The starting design is a helical minibinder of 75 residues, directed against a DUF6968 domain-containing protein from Nocardia. All structures and binding outcomes described here come from computation, not measurement.

Target sequence: MTSIDLNDYGEFGDPIATRELISGETGGPVVVDIGAPRPHPAGWVCPYRITGIGSEPITRGVPGVDSMQALQDAVLIVGDVLASTGHPVTFHGGEPGLRRLSDR

Starting binder sequence: SKNSRKIQLLLAKAKILQVEFDAAFDKGDKKKMKKILKSLKKTLKQLEKIDTDSPLKKKAENVIAFLIQYAEAAQ

This is the structural model for those sequences.
């Protein structure tokens, strides 16, 4: 089996960064976790996980040419993913504070 | 350099297309998945046309090729 899957990064592990947001729909938490970047056939992959928008977490591995790019782009892509869901979120009553890769 | 900026812009475009692909996949929108796959392939062709021997170009091609393979496997 030579599966080429961005979500095939092994265990998510302990997050290296986390932001807790509040859902404007439910008032409950929406948690963004960034996992450690790791080697992958695509080069490097940095997983992210967003919990609290639906019944299942939104998770994907973000590829990069090196670990820094994978990490940087995973943080930015979370912003794009949140925007694409249309789910309202706040950070301490204000903007989520997440830039987007599409805005670069 | 101008080539490095072009390469990084194409990489960013490909990664945004992947976000859109995942959204289409979650909705079961197979037409949109196929359209996005075509856009990924076009993005790789644009990258291949950049006239440089830089290692960044080769690494970027590998990333986008992987995104294409991922999208094809999900079809």
């Amino acid at each position: 089996m030579t599966s080429i899957d961005l979500n095939d990064y092994g265990e998510f592990g302990d997050p290296i960064a986390t932001r807790e947001l509040i859902s404007g729909e439910t008032g409950g938490p929406v948690v963004v976790d960034i996992g450690a970047p790791r080697p992958h056939p695509a080069g490097w992959v940095c997983p992210y996980r967003i919990t609290g928008i639906g019944s299942e977490p939104i998770t994907r591995g973000v590829p990069g040419v090196d670990s820094m790019q994978a990490l940087q782009d995973a943080v930015l892509i979370v912003g794009d993913v949140l925007a694409s869901t249309g789910h309202p979120v706040t950070f301490h009553g204000g903007e989520p504070g997440l830039r987007r890769l599409s805005d670069r | 350099s101008k080539n490095s900026r072009k390469i990084q812009l194409l990489l960013a475009k490909a990664k945004i297309l992947q976000v859109e692909f995942d959204a289409a996949f979650d909705k079961g929108d197979k037409k949109k998945m196929k359209k996005i796959l075509k856009s990924l392939k076009k993005t790789l062709k644009q990258l291949e046309k950049i006239d440089t021997d830089s290692p960044l170009k080769k690494k970027a091609e590998n990333v986008i090729a992987f995104l294409i393979q991922y999208a094809e496997a999900a079809q």

The binder presents its first and third helices to the target. On the first, Lys15 forms a salt bridge with target Asp73, Ala12 and Ile16 lie against target Leu101, and Val19 meets target Ile77 and Val81. Binder Asp22 and Asp26 pair with target Arg60.

On the third helix, Leu56 and Lys59 touch target Val65, and Val63 rests on target Pro63. Binder Asn62 and Phe66 engage the target loop around Pro41.

Each variant is compared with the template, the best design up to that point. Replacements always refer to binder residues.

## Variant 1: position 63

Val63→Phe brings a large predicted loss. The valine sits against target Pro63, and with phenylalanine no reliable binding arrangement emerges. The ring is probably too bulky for the space.

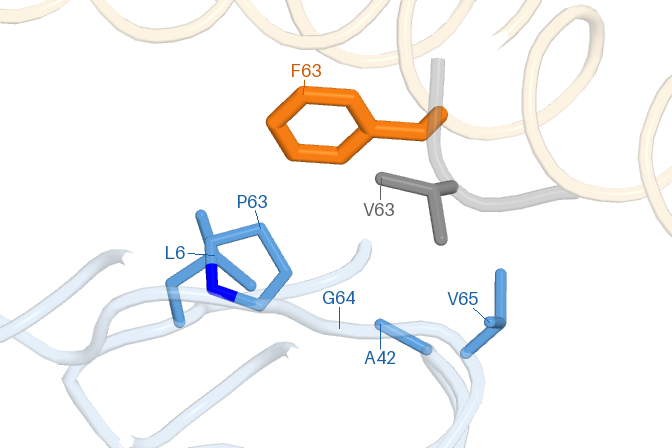
Val63→Phe near target Pro63, Gly64 and Val65, with the old side chain gray, the new one orange and target residues blue. These views use one predicted model apiece and draw its polar contacts as dashes; only those that persist from model to model count as bonds in the text.

## Variant 2: positions 8 and 18

Gln8→Asn and Gln18→Met together are predicted to strengthen binding, and both enter the template. Gln8 has no lasting partner, whereas the shorter asparagine hydrogen-bonds to target Gln69. Gln18 grazes target Leu6, and methionine makes no consistent contact. Binder Tyr70 also comes against target Arg60. The new hydrogen bond may help, but neither replacement can be credited separately.

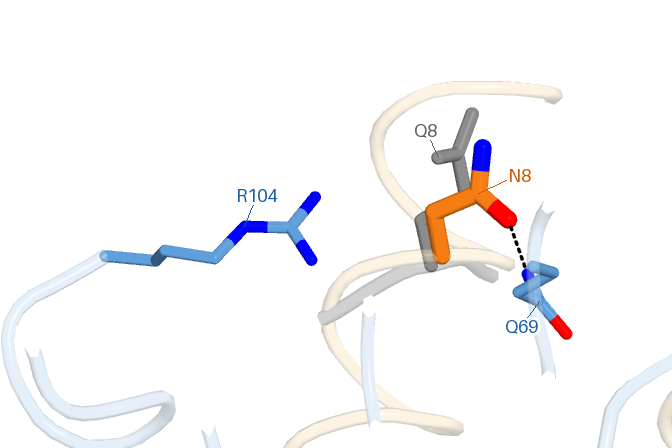
Gln8→Asn with target Gln69 and Arg104.

## Variant 3: position 15

Lys15→Gln gives a predicted gain and is carried forward. Glutamine keeps the hydrogen bond to the backbone of target Pro63, trades the salt bridge with target Asp73 for a hydrogen bond, and adds contact with target Ile77. Between target Ile77 and Leu101, a neutral amide may be cheaper to bury than a charge. The gain comes even though binder Asn8 loses its hydrogen bond.

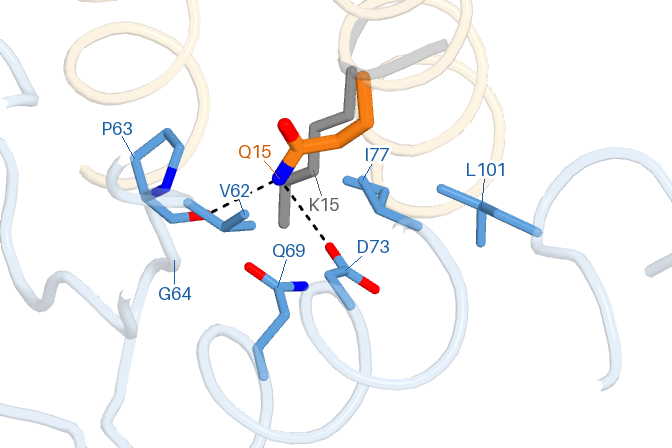
Lys15→Gln with target Pro63, Asp73, Ile77 and Leu101.

## Variant 4: positions 59 and 66

Combining Lys59→Gln with Phe66→Trp is predicted to weaken binding greatly. Glutamine gives up lysine's contact with target Val65 and only brushes target Ala42. Tryptophan lies along target Ile4 to Asn7, away from phenylalanine's seat on target His40, Pro41 and Ala42. Either shift could be responsible.

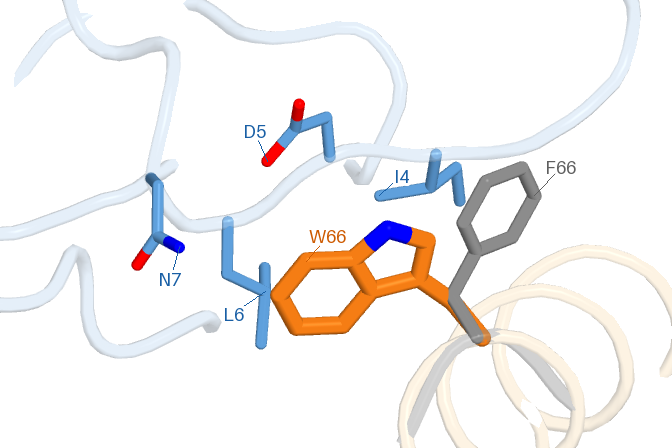
Phe66→Trp beside target Ile4 to Asn7, with the old binder superimposed on the new pose.

## Variant 5: position 59

Lys59→Met on its own causes a large predicted loss. Both side chains lie against target Val65, so the contacts do not explain the result. Lysine's charge may matter in some less direct way.

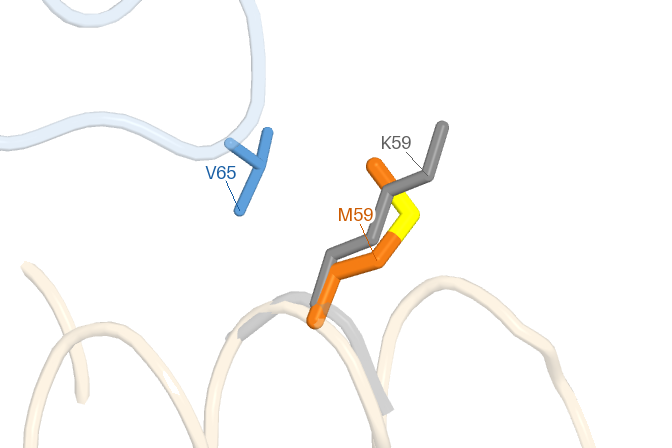
Lys59→Met with target Val65.

## Variant 6: position 63

With Val63→Leu, predicted binding falls sharply. Leucine touches target Pro63, Gly64 and Val65, just as valine does in the template. On the first helix, however, Gln15 leaves target Ile77, and Val19 leaves target Asp80 and Val81. The longer side chain seems to shift how the binder sits.

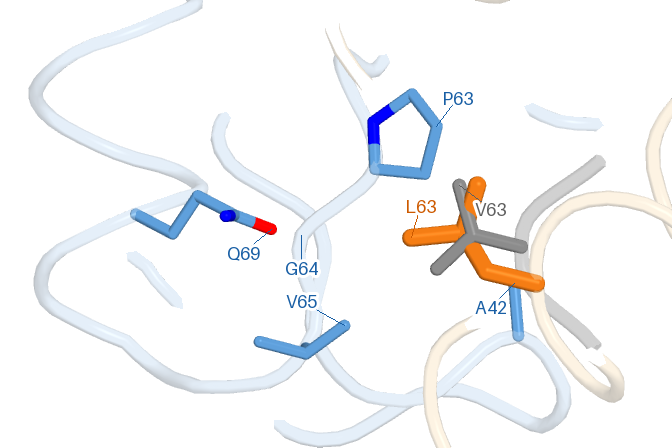
Val63→Leu with target Pro63, Gly64 and Val65.

## Variant 7: positions 63 and 67

Val63→Pro with Leu67→Ala produces a large predicted loss. Both original side chains touch target Pro63, and the variant cannot be docked with confidence. Proline tends to disrupt a helix, while alanine removes nonpolar surface, but their effects cannot be separated here.

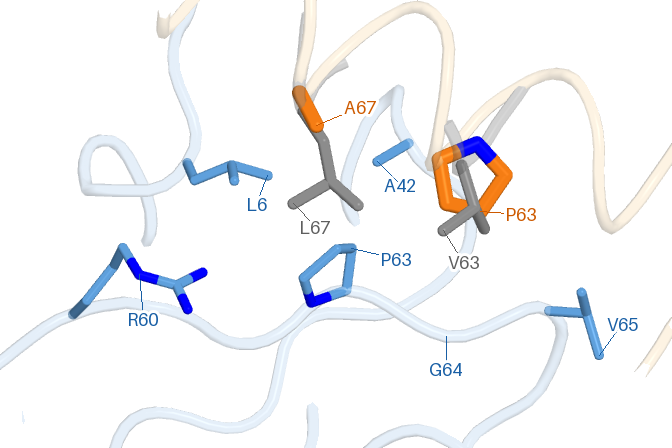
Val63→Pro and Leu67→Ala near target Arg60 and Pro63, with the variant overlaid on the earlier design's pose.

## Variant 8: position 63

Val63→Trp is predicted to weaken binding severely. Valine's fit against target Pro63 to Val65 gives way to an uncertain placement of the whole binder. As with phenylalanine, crowding is the likely cause.

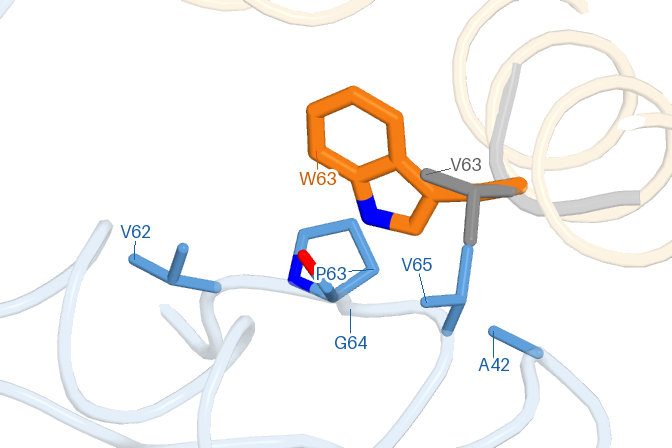
Val63→Trp near target Pro63, Gly64 and Val65, with the variant overlaid on the earlier design's pose.

## Variant 9: position 22

For Asp22→Ile, the predicted loss is large. Isoleucine still touches target Arg60 but cannot replace aspartate's salt bridge, and binder Tyr70 also loses hold of that arginine. The site appears to need a complementary charge more than nonpolar contact.

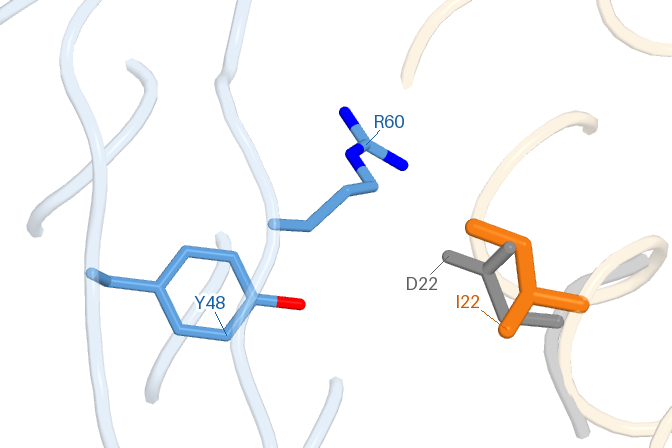
Asp22→Ile with target Tyr48 and Arg60.

## Variant 10: position 67

Leu67→Ile is predicted to weaken binding. Both isomers meet target Pro63, but binder Gln15 gains contact with that proline and loses target Ile77. Branching closer to the backbone may disturb the neighboring fit.

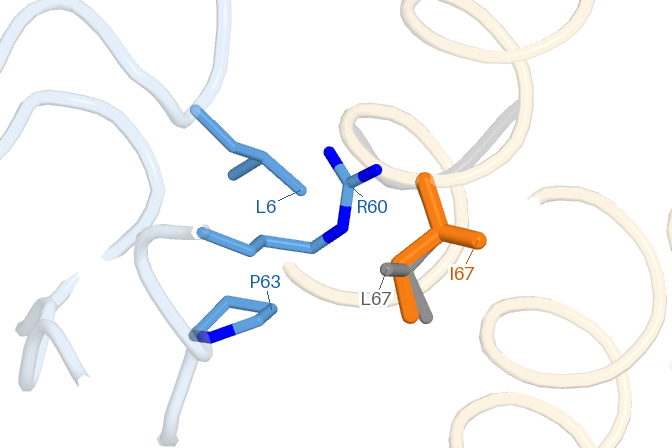
Leu67→Ile with target Leu6, Arg60 and Pro63.

## Variant 11: position 60

Ala60→Met leads to a large predicted loss. Alanine just reaches target Val65, whereas methionine presses against it and target Gln69. Meanwhile, binder Leu56 leaves target Val65, and binder Asn62 loses its hydrogen bond to target Ala42. The added bulk probably displaces more useful interactions than it creates.

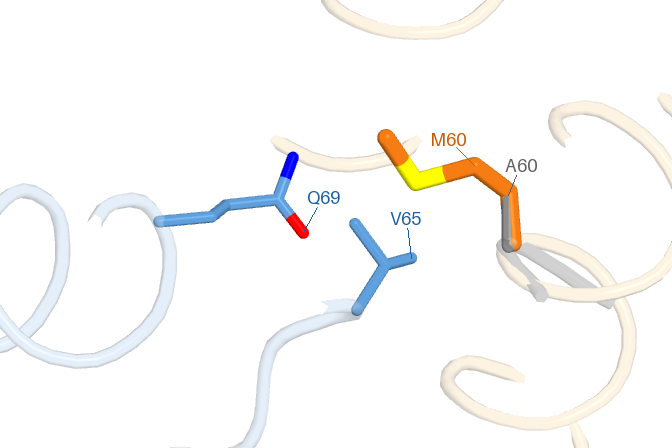
Ala60→Met with target Val65 and Gln69.

## Variant 12: position 12

Ala12→Asp is predicted to strengthen binding and joins the template. Alanine's contact with target Leu101 gives way to a salt bridge with target Arg104. The new carboxylate also lies near the like charge of target Asp73, but the attraction apparently outweighs that repulsion.

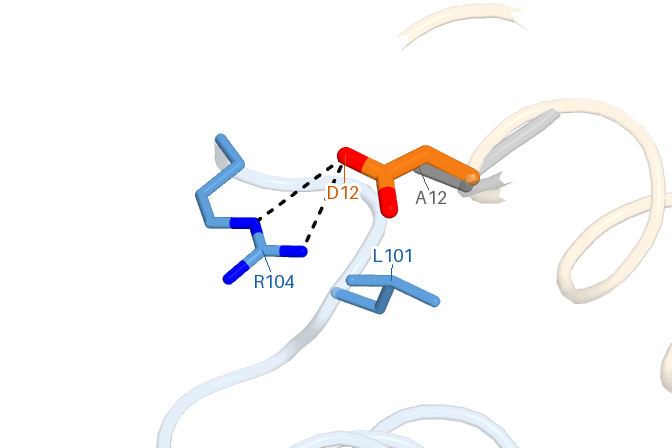
Ala12→Asp with target Leu101 and Arg104.

## Variant 13: position 16

Ile16→Leu leaves predicted binding essentially unchanged, so the template keeps isoleucine. Leucine preserves the contacts with target Leu101 and Ser102 and also reaches target Asp80. This spot seems to accept either shape.

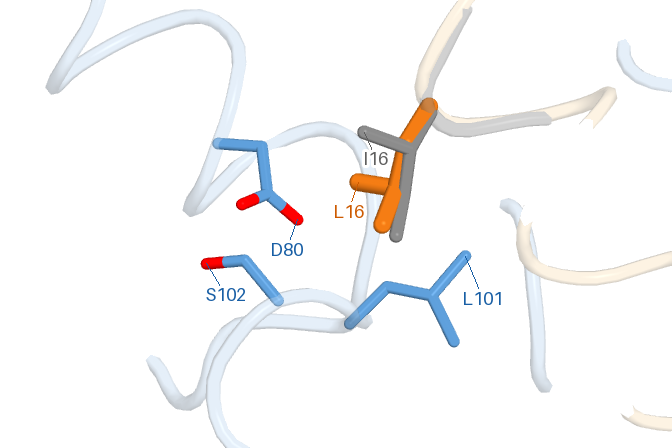
Ile16→Leu with target Asp80, Leu101 and Ser102.

## Variant 14: position 62

A predicted loss follows Asn62→Lys. Asparagine hydrogen-bonds to the backbone of target Pro41 and Ala42, while lysine merely leans on the latter. A short amide is probably better placed to meet this loop's polar backbone.

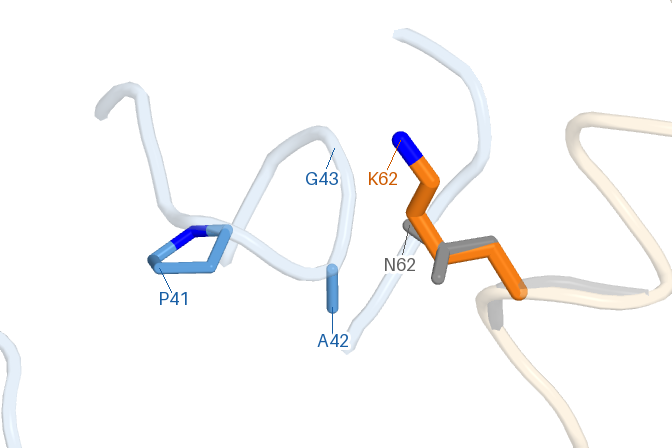
Asn62→Lys with target Pro41, Ala42 and Gly43.

## Variant 15: position 15

Gln15→Lys, which restores the starting residue, brings a large predicted loss. Lysine regains the salt bridge with target Asp73 and hydrogen-bonds to target Gln69, but lacks glutamine's contact with target Ile77. Binder Met18 and Leu67 also lose their partners, target Arg60 and Pro63 respectively. The ion pair may not repay the cost of accommodating a long, charged side chain.

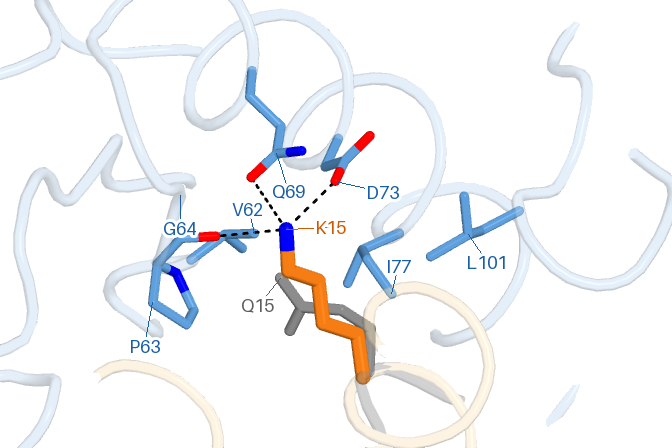
Gln15→Lys with target Pro63, Gln69, Asp73 and Ile77.

## Variant 16: position 63

Val63→Ile is expected to weaken binding greatly. Isoleucine retains the contacts with target Pro63 to Val65, yet binder Gln69 and Tyr70 lose hydrogen bonds to target Ile4 and Asn7. Even one extra carbon appears enough to unsettle the interface.

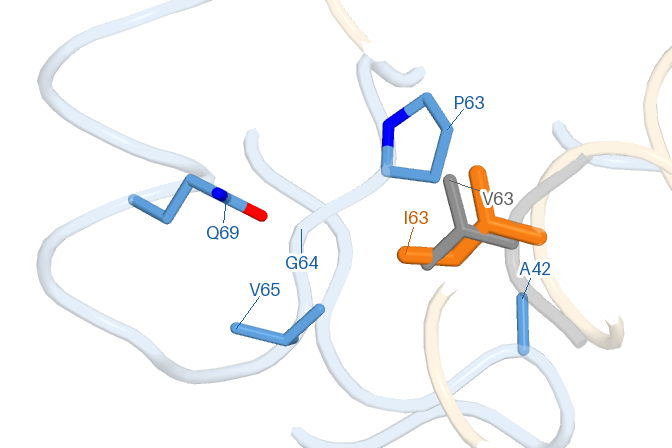
Val63→Ile with target Pro63, Gly64 and Val65.

## Variant 17: positions 15 and 18

Pairing Gln15→Lys with Met18→His gives a large predicted loss. Lysine again bridges to target Asp73, this time keeping contact with target Ile77. Histidine touches target Leu6 in place of methionine's partner, target Arg60, and binder Val63 loses target Gly64 and Val65. Lysine alone already carries a large predicted penalty, so histidine's effect remains unclear.

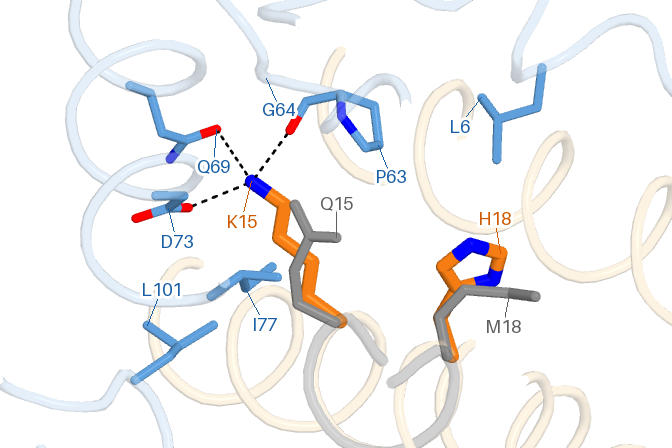
Gln15→Lys and Met18→His with target Leu6, Asp73 and Ile77.

## Variant 18: position 22

Predicted binding drops steeply with Asp22→Val. Valine only skims target Arg60, so the salt bridge disappears, and binder Met18 loses the arginine too. Together with the isoleucine result, this suggests that the carboxylate is an important anchor.

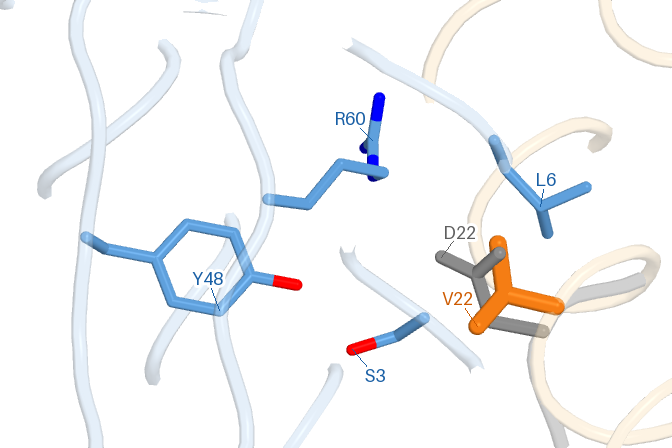
Asp22→Val with target Tyr48 and Arg60.

## What the target wants

The best design carries Gln8→Asn, Ala12→Asp, Lys15→Gln and Gln18→Met. It shows a large predicted gain over the start, and its interface is modelled with confidence.

Final binder sequence: SKNSRKINLLLDKAQILMVEFDAAFDKGDKKKMKKILKSLKKTLKQLEKIDTDSPLKKKAENVIAFLIQYAEAAQ

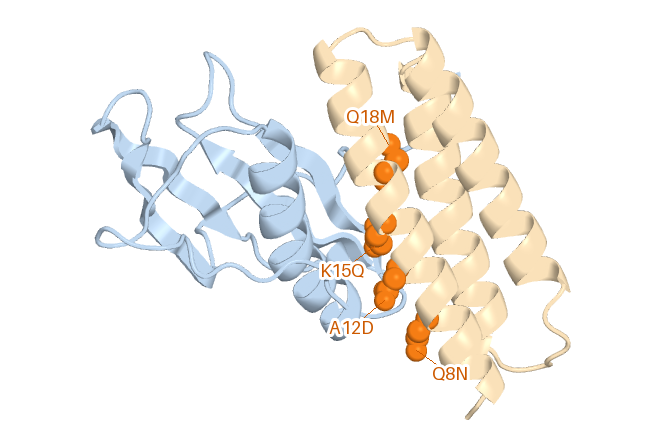
The whole final complex, with the target pale blue, the binder pale orange and side chains that differ from the start as orange spheres.

On the binder's first helix, the predictions favor aspartates at 12 and 22, facing target Arg104 and Arg60. Between them, they prefer neutral glutamine at 15, hydrogen-bonded to target Asp73 and the backbone of target Pro63. Isoleucine or leucine serves at 16, while Val19 covers target Ile77 and Val81. Asn8 and Met18 are supported only as a pair.

On the third helix, the predictions favor a close fit around target Pro63 to Val65, with valine at 63, alanine at 60, leucine at 67 and lysine at 59. Asparagine at 62 suits the backbone of target Pro41 and Ala42, with binder Phe66 alongside. Binder Gln69 and Tyr70 hold the target's N-terminal segment, although neither is varied here.

The replacements to avoid, by these predictions, are extra bulk at 60 or 63, nonpolar residues at 22, lysine at 15 or 62, methionine at 59 and isoleucine at 67.